Designing a minibinder against molybdenum cofactor guanylyltransferase

How does a helical binder get a grip on a surface made mostly of loops and crowded with charge? This site on molybdenum cofactor guanylyltransferase from Actinomycetota offers arginines, lysines, aspartates and exposed backbone, with only a few nonpolar patches. Any polar group that the binder buries gives up water and needs a partner in return.

The target sequence is: MNNVTGIILCGGKSRRFKSPKYQAKINEKTLLEIAIETLQGLCDELIVVSKEKLDIQAKNIIEKDSDYHPLIGITEGLKASSNDANLVVACDMPFVSKKVLAPLLKSKADISIYRYKGKAEPLLGMYRKSCLQNIADFKDKRIIDIIEECDYQYIDEENDNLAFMNINTKEDLDEARKIAGDNPEILSN

The starting minibinder, 88 residues long, is: MSYIEELEEEFEDFAEDLIAAAMRGPTEEEFEEEFEEIAERDGKIGNFLKLLLDKEERKKASKMPAKELLKLLKEKFEKTIEKVKKNQ

Predicted complex (target, then binder):
């Protein structure tokens, strides 16, 4: 038993896609299904945080659509979690793998996030529920300023790594589909 | 959908993405790159979105609280939309 909760953040509505981004498909799987499959086997609880109700089997938390602060979704997921250890992933990063998540699982800091080529990725990290009292009162502070006041660490990745590719546009989705076609093993199990 | 309604939808996506980017704590250079990338996600509308903040305002935006940044973006958008309406 892992005693780890996976928290999947299903971002904004992305009106530019004409449909919700989490429903976009790569190899006949939605971005949400891919994220769920990646976390299965690593986590004994899954929570999906979204701005609208989803038709899914997993626990679904609806975040309020207010000032767009990224900690809103994270704190709502942490409040709902049954475990101290929480893997946080955004569903618009379809190539995040169990291999990329493994260092996060081994981390001992209250908050551990990736830093990809010097750029912090707070939506790809480990958040211990014990940090909730420190981060829930974010009052318009930047997420990185709050994290750096906690017991934290970065996991640095300096090499090119497709795990950090975000799907933001139809062009991104087309590129991701091409990558998956050229690399059949790239999607998580 | 009218041109103005399309601009309003593009602005909503832009503001959400930009505020999330600012709240991650980027350097000014990183934020400038993110601003340009986010604005360009929506094709030719990108030139309109790039005009919402000048370069000095972009530097300040990278350190603004989320509520202040949203208010600024809405004020700039409304001002720019009024210019578009006058040219129609």
């Amino acid at each position: 038993m892992n005693n780890v909760t996976g928290i999947i953040l299903c971002g904004g509505k992305s009106r530019r896609f004409k449909s919700p981004k989490y429903q976009a498909k790569i190899n006949e799987k939605t971005l949400l299904e891919i994220a769920i499959e990646t976390l299965q086997g690593l986590c004994d609880e899954l929570i999906v945080v979204s701005k609208e109700k989803l038709d899914i089997q997993a626990k679904n938390i609806i975040e309020k659509d207010s000032d767009y602060h990224p900690l809103i979704g994270i704190t709502e997921g942490l409040k709902a979690s049954s475990n101290d250890a929480n893997l946080v992933v955004a569903c618009d990063m379809p190539f995040v793998s169990k291999k990329v998540l493994a260092p996060l699982l081994k981390s001992k800091a209250d908050i551990s996030i990736y830093r990809y080529k010097g750029k912090a990725e707070p939506l790809l990290g480990m958040y211990r529920k014990s940090c909730l009292q420190n981060i829930a009162d974010f009052k318009d502070k930047r997420i990185i300023d709050i994290i750096e006041e906690c017991d934290y660490q970065y996991i640095d990745e300096e090499n090119d790594n497709l795990a950090f590719m975000n799907i933001n546009t139809k062009e991104d989705l087309d590129e991701a589909r091409k990558i998956a076609g050229d690399n059949p093993e790239i999607l998580s199990n | 959908m009218s041109y103005i309604e399309e601009l309003e939808e593009e602005f909503e996506d832009f503001a959400e993405d930009l505020i999330a980017a600012a709240m991650r704590g980027p350097t000014e250079e990183e934020f400038e790159e993110e601003f340009e990338e986010i604005a360009e996600r929506d094709g030719k509308i990108g030139n309109f979105l790039k005009l919402l903040l000048d370069k000095e305002e972009r530097k300040k935006a990278s350190k603004m609280p989320a509520k202040e940044l949203l208010k600024l973006l809405k004020e700039k958008f409304e001002k720019t939309i009024e210019k578009v309406k006058k040219n129609q």

The structures here are computed, so read every effect on binding as a prediction rather than a measurement. Target residues are always labelled as such, and all others belong to the binder.

At the start, helix 1 supplies most of the contacts, running from target R15 and R16, past target Y68, to target R142 and I143. Helix 2 reaches target N168 and T169, while the region around the start of helix 5 meets target D67 and D140. Each mutant is built on the best design so far, called the reference, and compared with it.

Mutant 1. I38V+R41Y changes helix 2, where I38 grazes target R16, and R41 rests against target N168 and T169, close to the like charge of target R16. The predicted effect is negative, and the starting design remains the reference. The mutant cannot be placed on the target with confidence, so there are no reliable new contacts to explain the result or single out either edit.

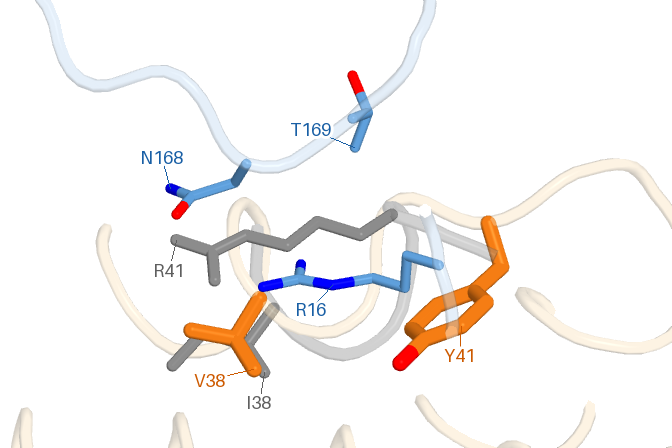
R41Y and I38V beside target R16, N168 and T169, with old side chains in gray, new ones in orange and target residues in blue. Each close-up shows one of several predicted models, with close polar atoms joined by dashes; the text counts only contacts that most of the models share.

Mutant 2. A66P+K74R falls in helix 5. A66 only brushes target D67 and H69, and K74 has no lasting partner. The modelled interface improves, making this the reference. P66 lies against target D140, K141 and R142, while R74 just reaches target Y68. Elsewhere, M23 gains a backbone hydrogen bond with target I144, and S62 one with target R142. Proline suits the first turn of a helix and may present a rigid surface to the target loop, though its contribution cannot be separated from that of K74R.

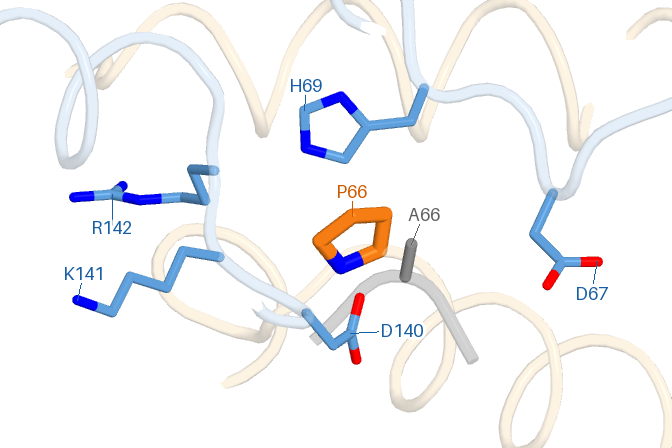
A66P with target D67, H69, D140, K141 and R142.

Mutant 3. M23H+D42N pairs edits in helices 1 and 2. M23 sits against target H69, P70 and R142, its backbone bonded to that of target I144, whereas D42 makes no consistent contact. This mutant is far superior by the score, and both edits carry forward. H23 keeps the methionine's contacts, adds packing against target I143 and hydrogen bonds to that residue's backbone. N42 lightly touches target R16. Histidine plausibly fits because it can fill space while satisfying a backbone polar group, but D42N may share the credit.

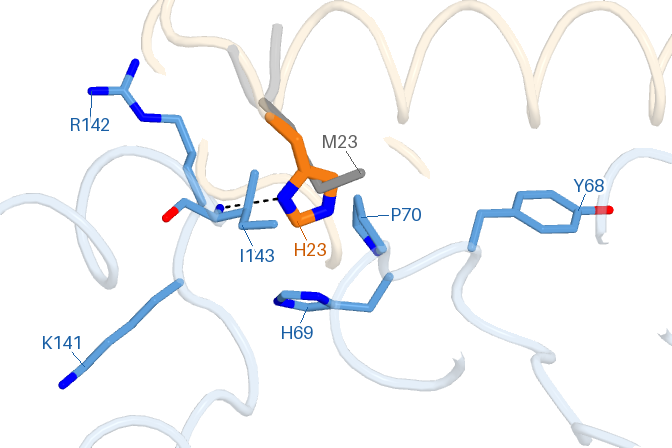
M23H among target Y68, H69, P70, R142 and I143.

Mutant 4. R24Y+E30S replaces a helix 1 arginine that leans on target P122 and a helix 2 glutamate with no regular target contact. The pair is predicted to be harmful and is dropped. Y24 touches both target P122 and I143, S30 stays unengaged, and D13 loses its packing against target S14. The contacts give no clear cause, but they show that extra packing need not mean a better design.

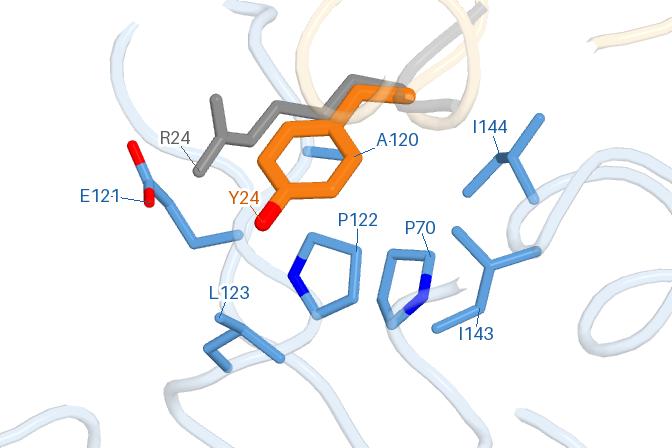
R24Y near target P70, A120, P122, I143 and I144.

Mutant 5. I19L+E30R alters I19, which lies against target Y68 from helix 1, along with the unengaged E30. The modelled interface is about as good as before, so the reference stands. L19 still meets target Y68, and R30 skims target K119. The tyrosine ring seems to accept either of these similarly sized aliphatic side chains.

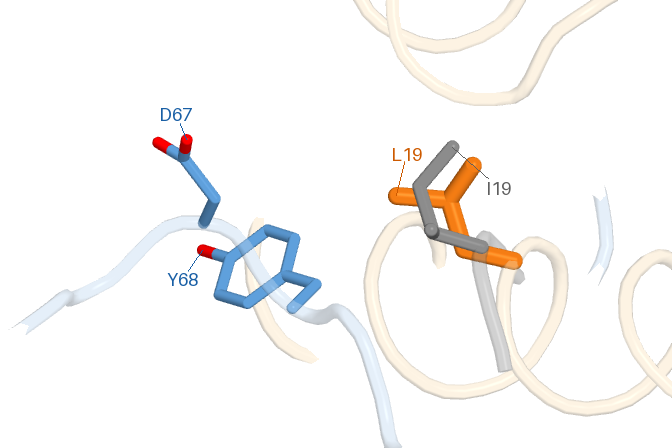
I19L next to target D67 and Y68.

Mutant 6. E9Q+D13Q neutralizes two acids in helix 1. E9 contacts target R15, while D13 touches target S14 and R15 and hydrogen bonds to the latter's backbone. The change is predicted to be harmless, but brings no gain and is not kept. Q9 retains only a faint contact with target R15. Q13 preserves the backbone bond and rests on target R15 and R16, suggesting that this bond does not need a negative charge.

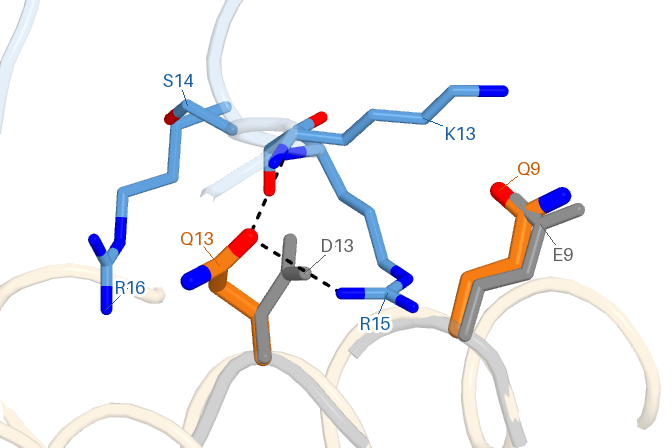
D13Q and E9Q alongside target K13, S14, R15 and R16.

Mutant 7. I19K+L70F changes two neighbors of target Y68: I19 in helix 1 and L70 in helix 5, which also touches target D67. The modelled interface deteriorates sharply, and the edits are discarded. K19 hardly reaches the tyrosine, F70 has no stable contact, and E12 loses its hydrogen bond to target Y68. Loss of the nonpolar cover around that ring is a likely cause, with either edit or both responsible.

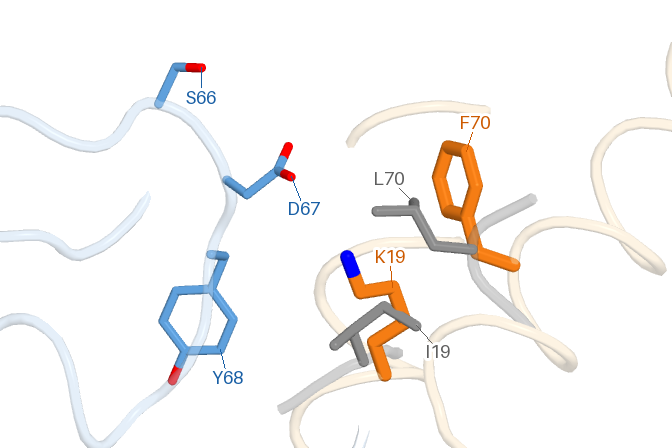
L70F and I19K with target S66, D67 and Y68.

Mutant 8. R41N removes the helix 2 arginine that contacts target N168 and T169 near the positive charge of target R16. The predicted effect is neutral, and R41 stays. N41 keeps the contact with target T169 and makes a backbone hydrogen bond with target R16. Relief of repulsion may offset the lost packing, or the arginine may simply contribute little.

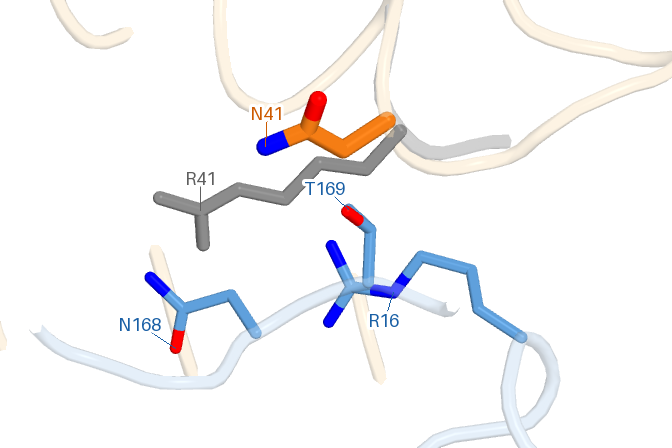
R41N beside target R16, N168 and T169.

Mutant 9. D13Y puts an aromatic ring in place of the aspartate that touches target S14 and R15 and bonds to the backbone there. By the model, this mutant is less likely to bind, so D13 stays. Y13 keeps the bond and lies against target R15 and R16, much as glutamine did. Since glutamine also gave up the charge and the target S14 contact without penalty, the bulk or rigidity of the ring is the more plausible problem.

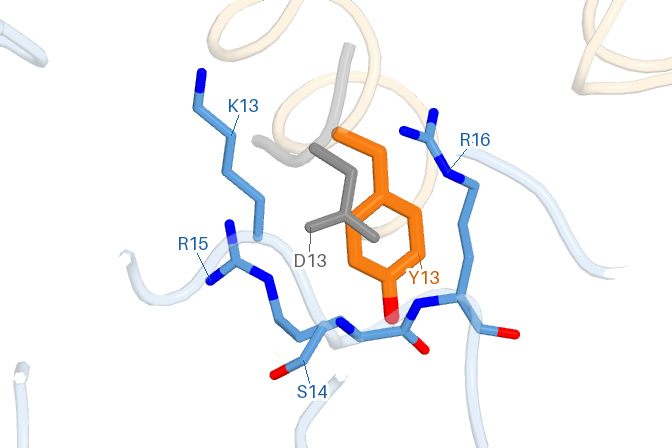
D13Y alongside target K13, S14, R15 and R16.

Mutant 10. E16S+D54S removes two acids. E16, in helix 1, forms a salt bridge with target K51 and touches target Y68, while the loop residue D54 has no persistent target partner. The mutant is level with the reference by the score and is not adopted. S16 loses the bridge but still contacts target Y68, and S54 remains uninvolved. The bridge appears dispensable, perhaps because pairing the charges barely repays the cost of taking them out of water.

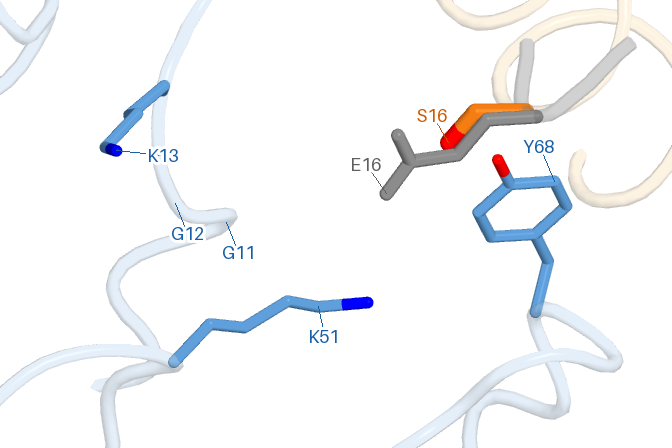
E16S with target G12, K13, K51 and Y68.

Mutant 11. K67H+E68A sits early in helix 5, where K67 rests against target D140 and E68 has no firm contact. The modelled interface neither improves nor deteriorates appreciably, leaving the reference in place. H67 keeps the packing and adds a hydrogen bond to target D140, while A68 finds no partner. The new bond may do little more than replace one to water.

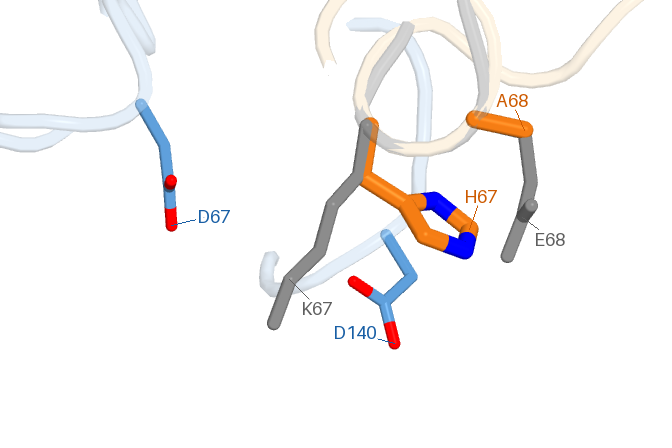
K67H and E68A near target D67 and D140.

Mutant 12. A22L enlarges a helix 1 alanine that only just reaches target R142. The edit is predicted to be helpful and joins the reference. L22 now packs against that arginine, P65 and P66 pick up contacts with target D140, and E10 meets target R15. As the only edit, leucine can take the credit. The likely reason is that arginine has a long hydrocarbon stem, which leucine can cover and alanine is too short to use.

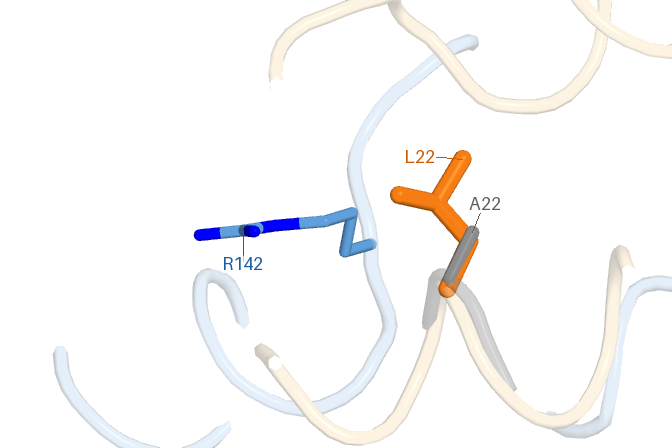
A22L next to target R142.

Mutant 13. P26Q changes the loop after helix 1, where the proline makes glancing contact with target R142. The result is inferior by the score, and P26 is retained. Q26 has no steady hold on the target. Farther away, E9 loses its salt bridge with target R15, and the hydrogen bond from D13 shifts from the backbone of target R15 to that of target R16. Proline may stiffen the turn and so help position the whole helix.

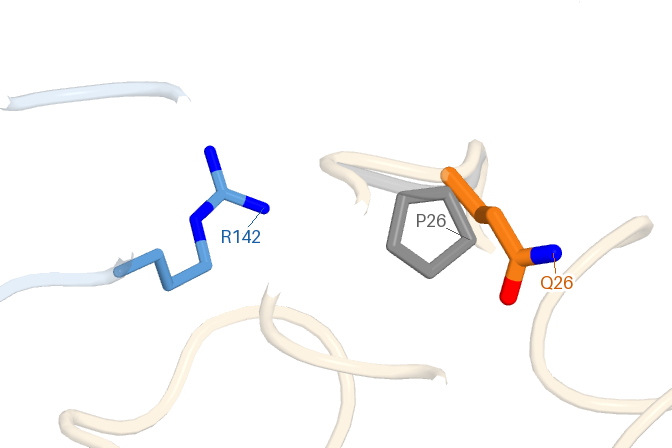
P26Q and target R142.

Mutant 14. P66Y+K67F places two aromatics at the start of helix 5. P66 lies against target D140, K141 and R142. K67 touches target D67 and D140, with a salt bridge to the first and a backbone hydrogen bond to the second. The predicted effect is strongly negative, and neither edit is kept. Y66 contacts target H69, K139, D140 and K141 and bonds to the backbone of target K139, but leaves target R142. F67 keeps only the packing against target D140. The new contacts probably cannot replace the proline's fit, the lysine's polar bonds, or both.

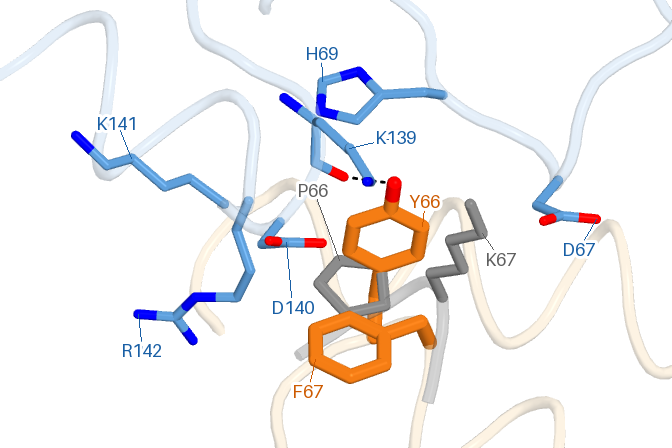
P66Y and K67F with target D67, H69, K139, D140, K141 and R142.

Mutant 15. E8M+D17E changes two helix 1 acids, of which E8 has no sustained target contact and D17 forms a salt bridge with target R16. By the model, binding is about as likely as before, and the reference is unchanged. M8 stays out of the interface, while E17 keeps the bridge and also reaches target N168. The flexible arginine can presumably pair with an acid of either length.

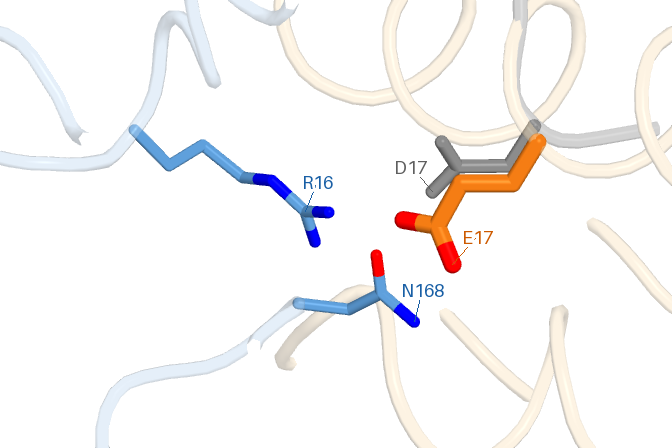
D17E beside target R16 and N168.

Mutant 16. F11Q+I19K makes two nonpolar positions in helix 1 polar. F11 has no regular contact with the target, and I19 rests on target Y68. The mutant is far inferior by the score and is set aside. Q11 remains unengaged, K19 merely grazes the ring, and E12 again loses its hydrogen bond to target Y68. Both mutants carrying I19K fare badly whereas leucine is tolerated, which points to a need for nonpolar packing here. Still, I19K is never tested alone, and F11Q could disturb the binder's own core.

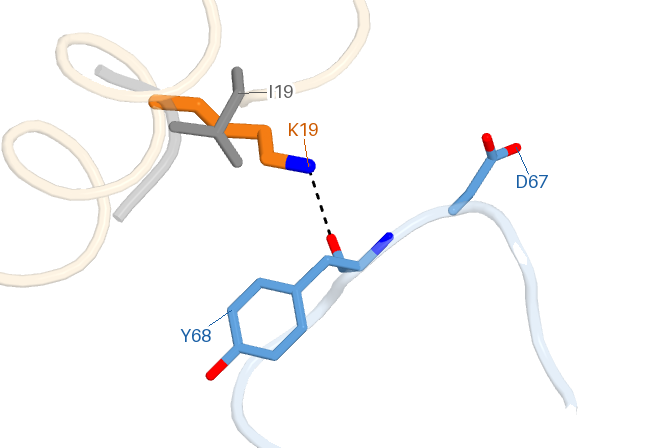
I19K next to target D67 and Y68.

The best design overall carries A22L+M23H+D42N+A66P+K74R. It is far superior to the start by the score, and its interface is predicted with confidence.

Its sequence is: MSYIEELEEEFEDFAEDLIAALHRGPTEEEFEEEFEEIAERNGKIGNFLKLLLDKEERKKASKMPPKELLKLLREKFEKTIEKVKKNQ

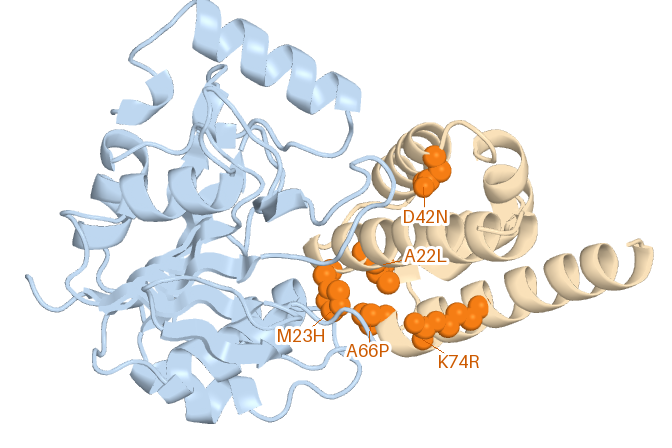
The whole final complex, with the target in pale blue, the binder in pale orange and side chains that differ from the start as orange spheres.

The predictions favor a close fit around the target stretch from D140 to I144. That means a nonpolar side chain such as leucine at binder position 22 to cover target R142, and a proline kept in the loop at 26. They also favor designs with histidine at 23, which both packs and bonds to the target backbone, and a compact proline at 66, although each arrives with a second edit. Around target Y68, the preferred designs have an aliphatic residue at 19 and keep leucine at 70.

The charged contacts look more forgiving. Position 13 takes aspartate or glutamine to bond with the backbone of target R15, position 17 takes either acid opposite target R16, and the charges at 9, 16 and 41 can be removed in separate mutants at little predicted cost. The predictions argue against tyrosine at 13 and glutamine at 26 and, on the evidence of paired edits, against lysine at 19 and large aromatics at 24, 41, 66, 67 and 70.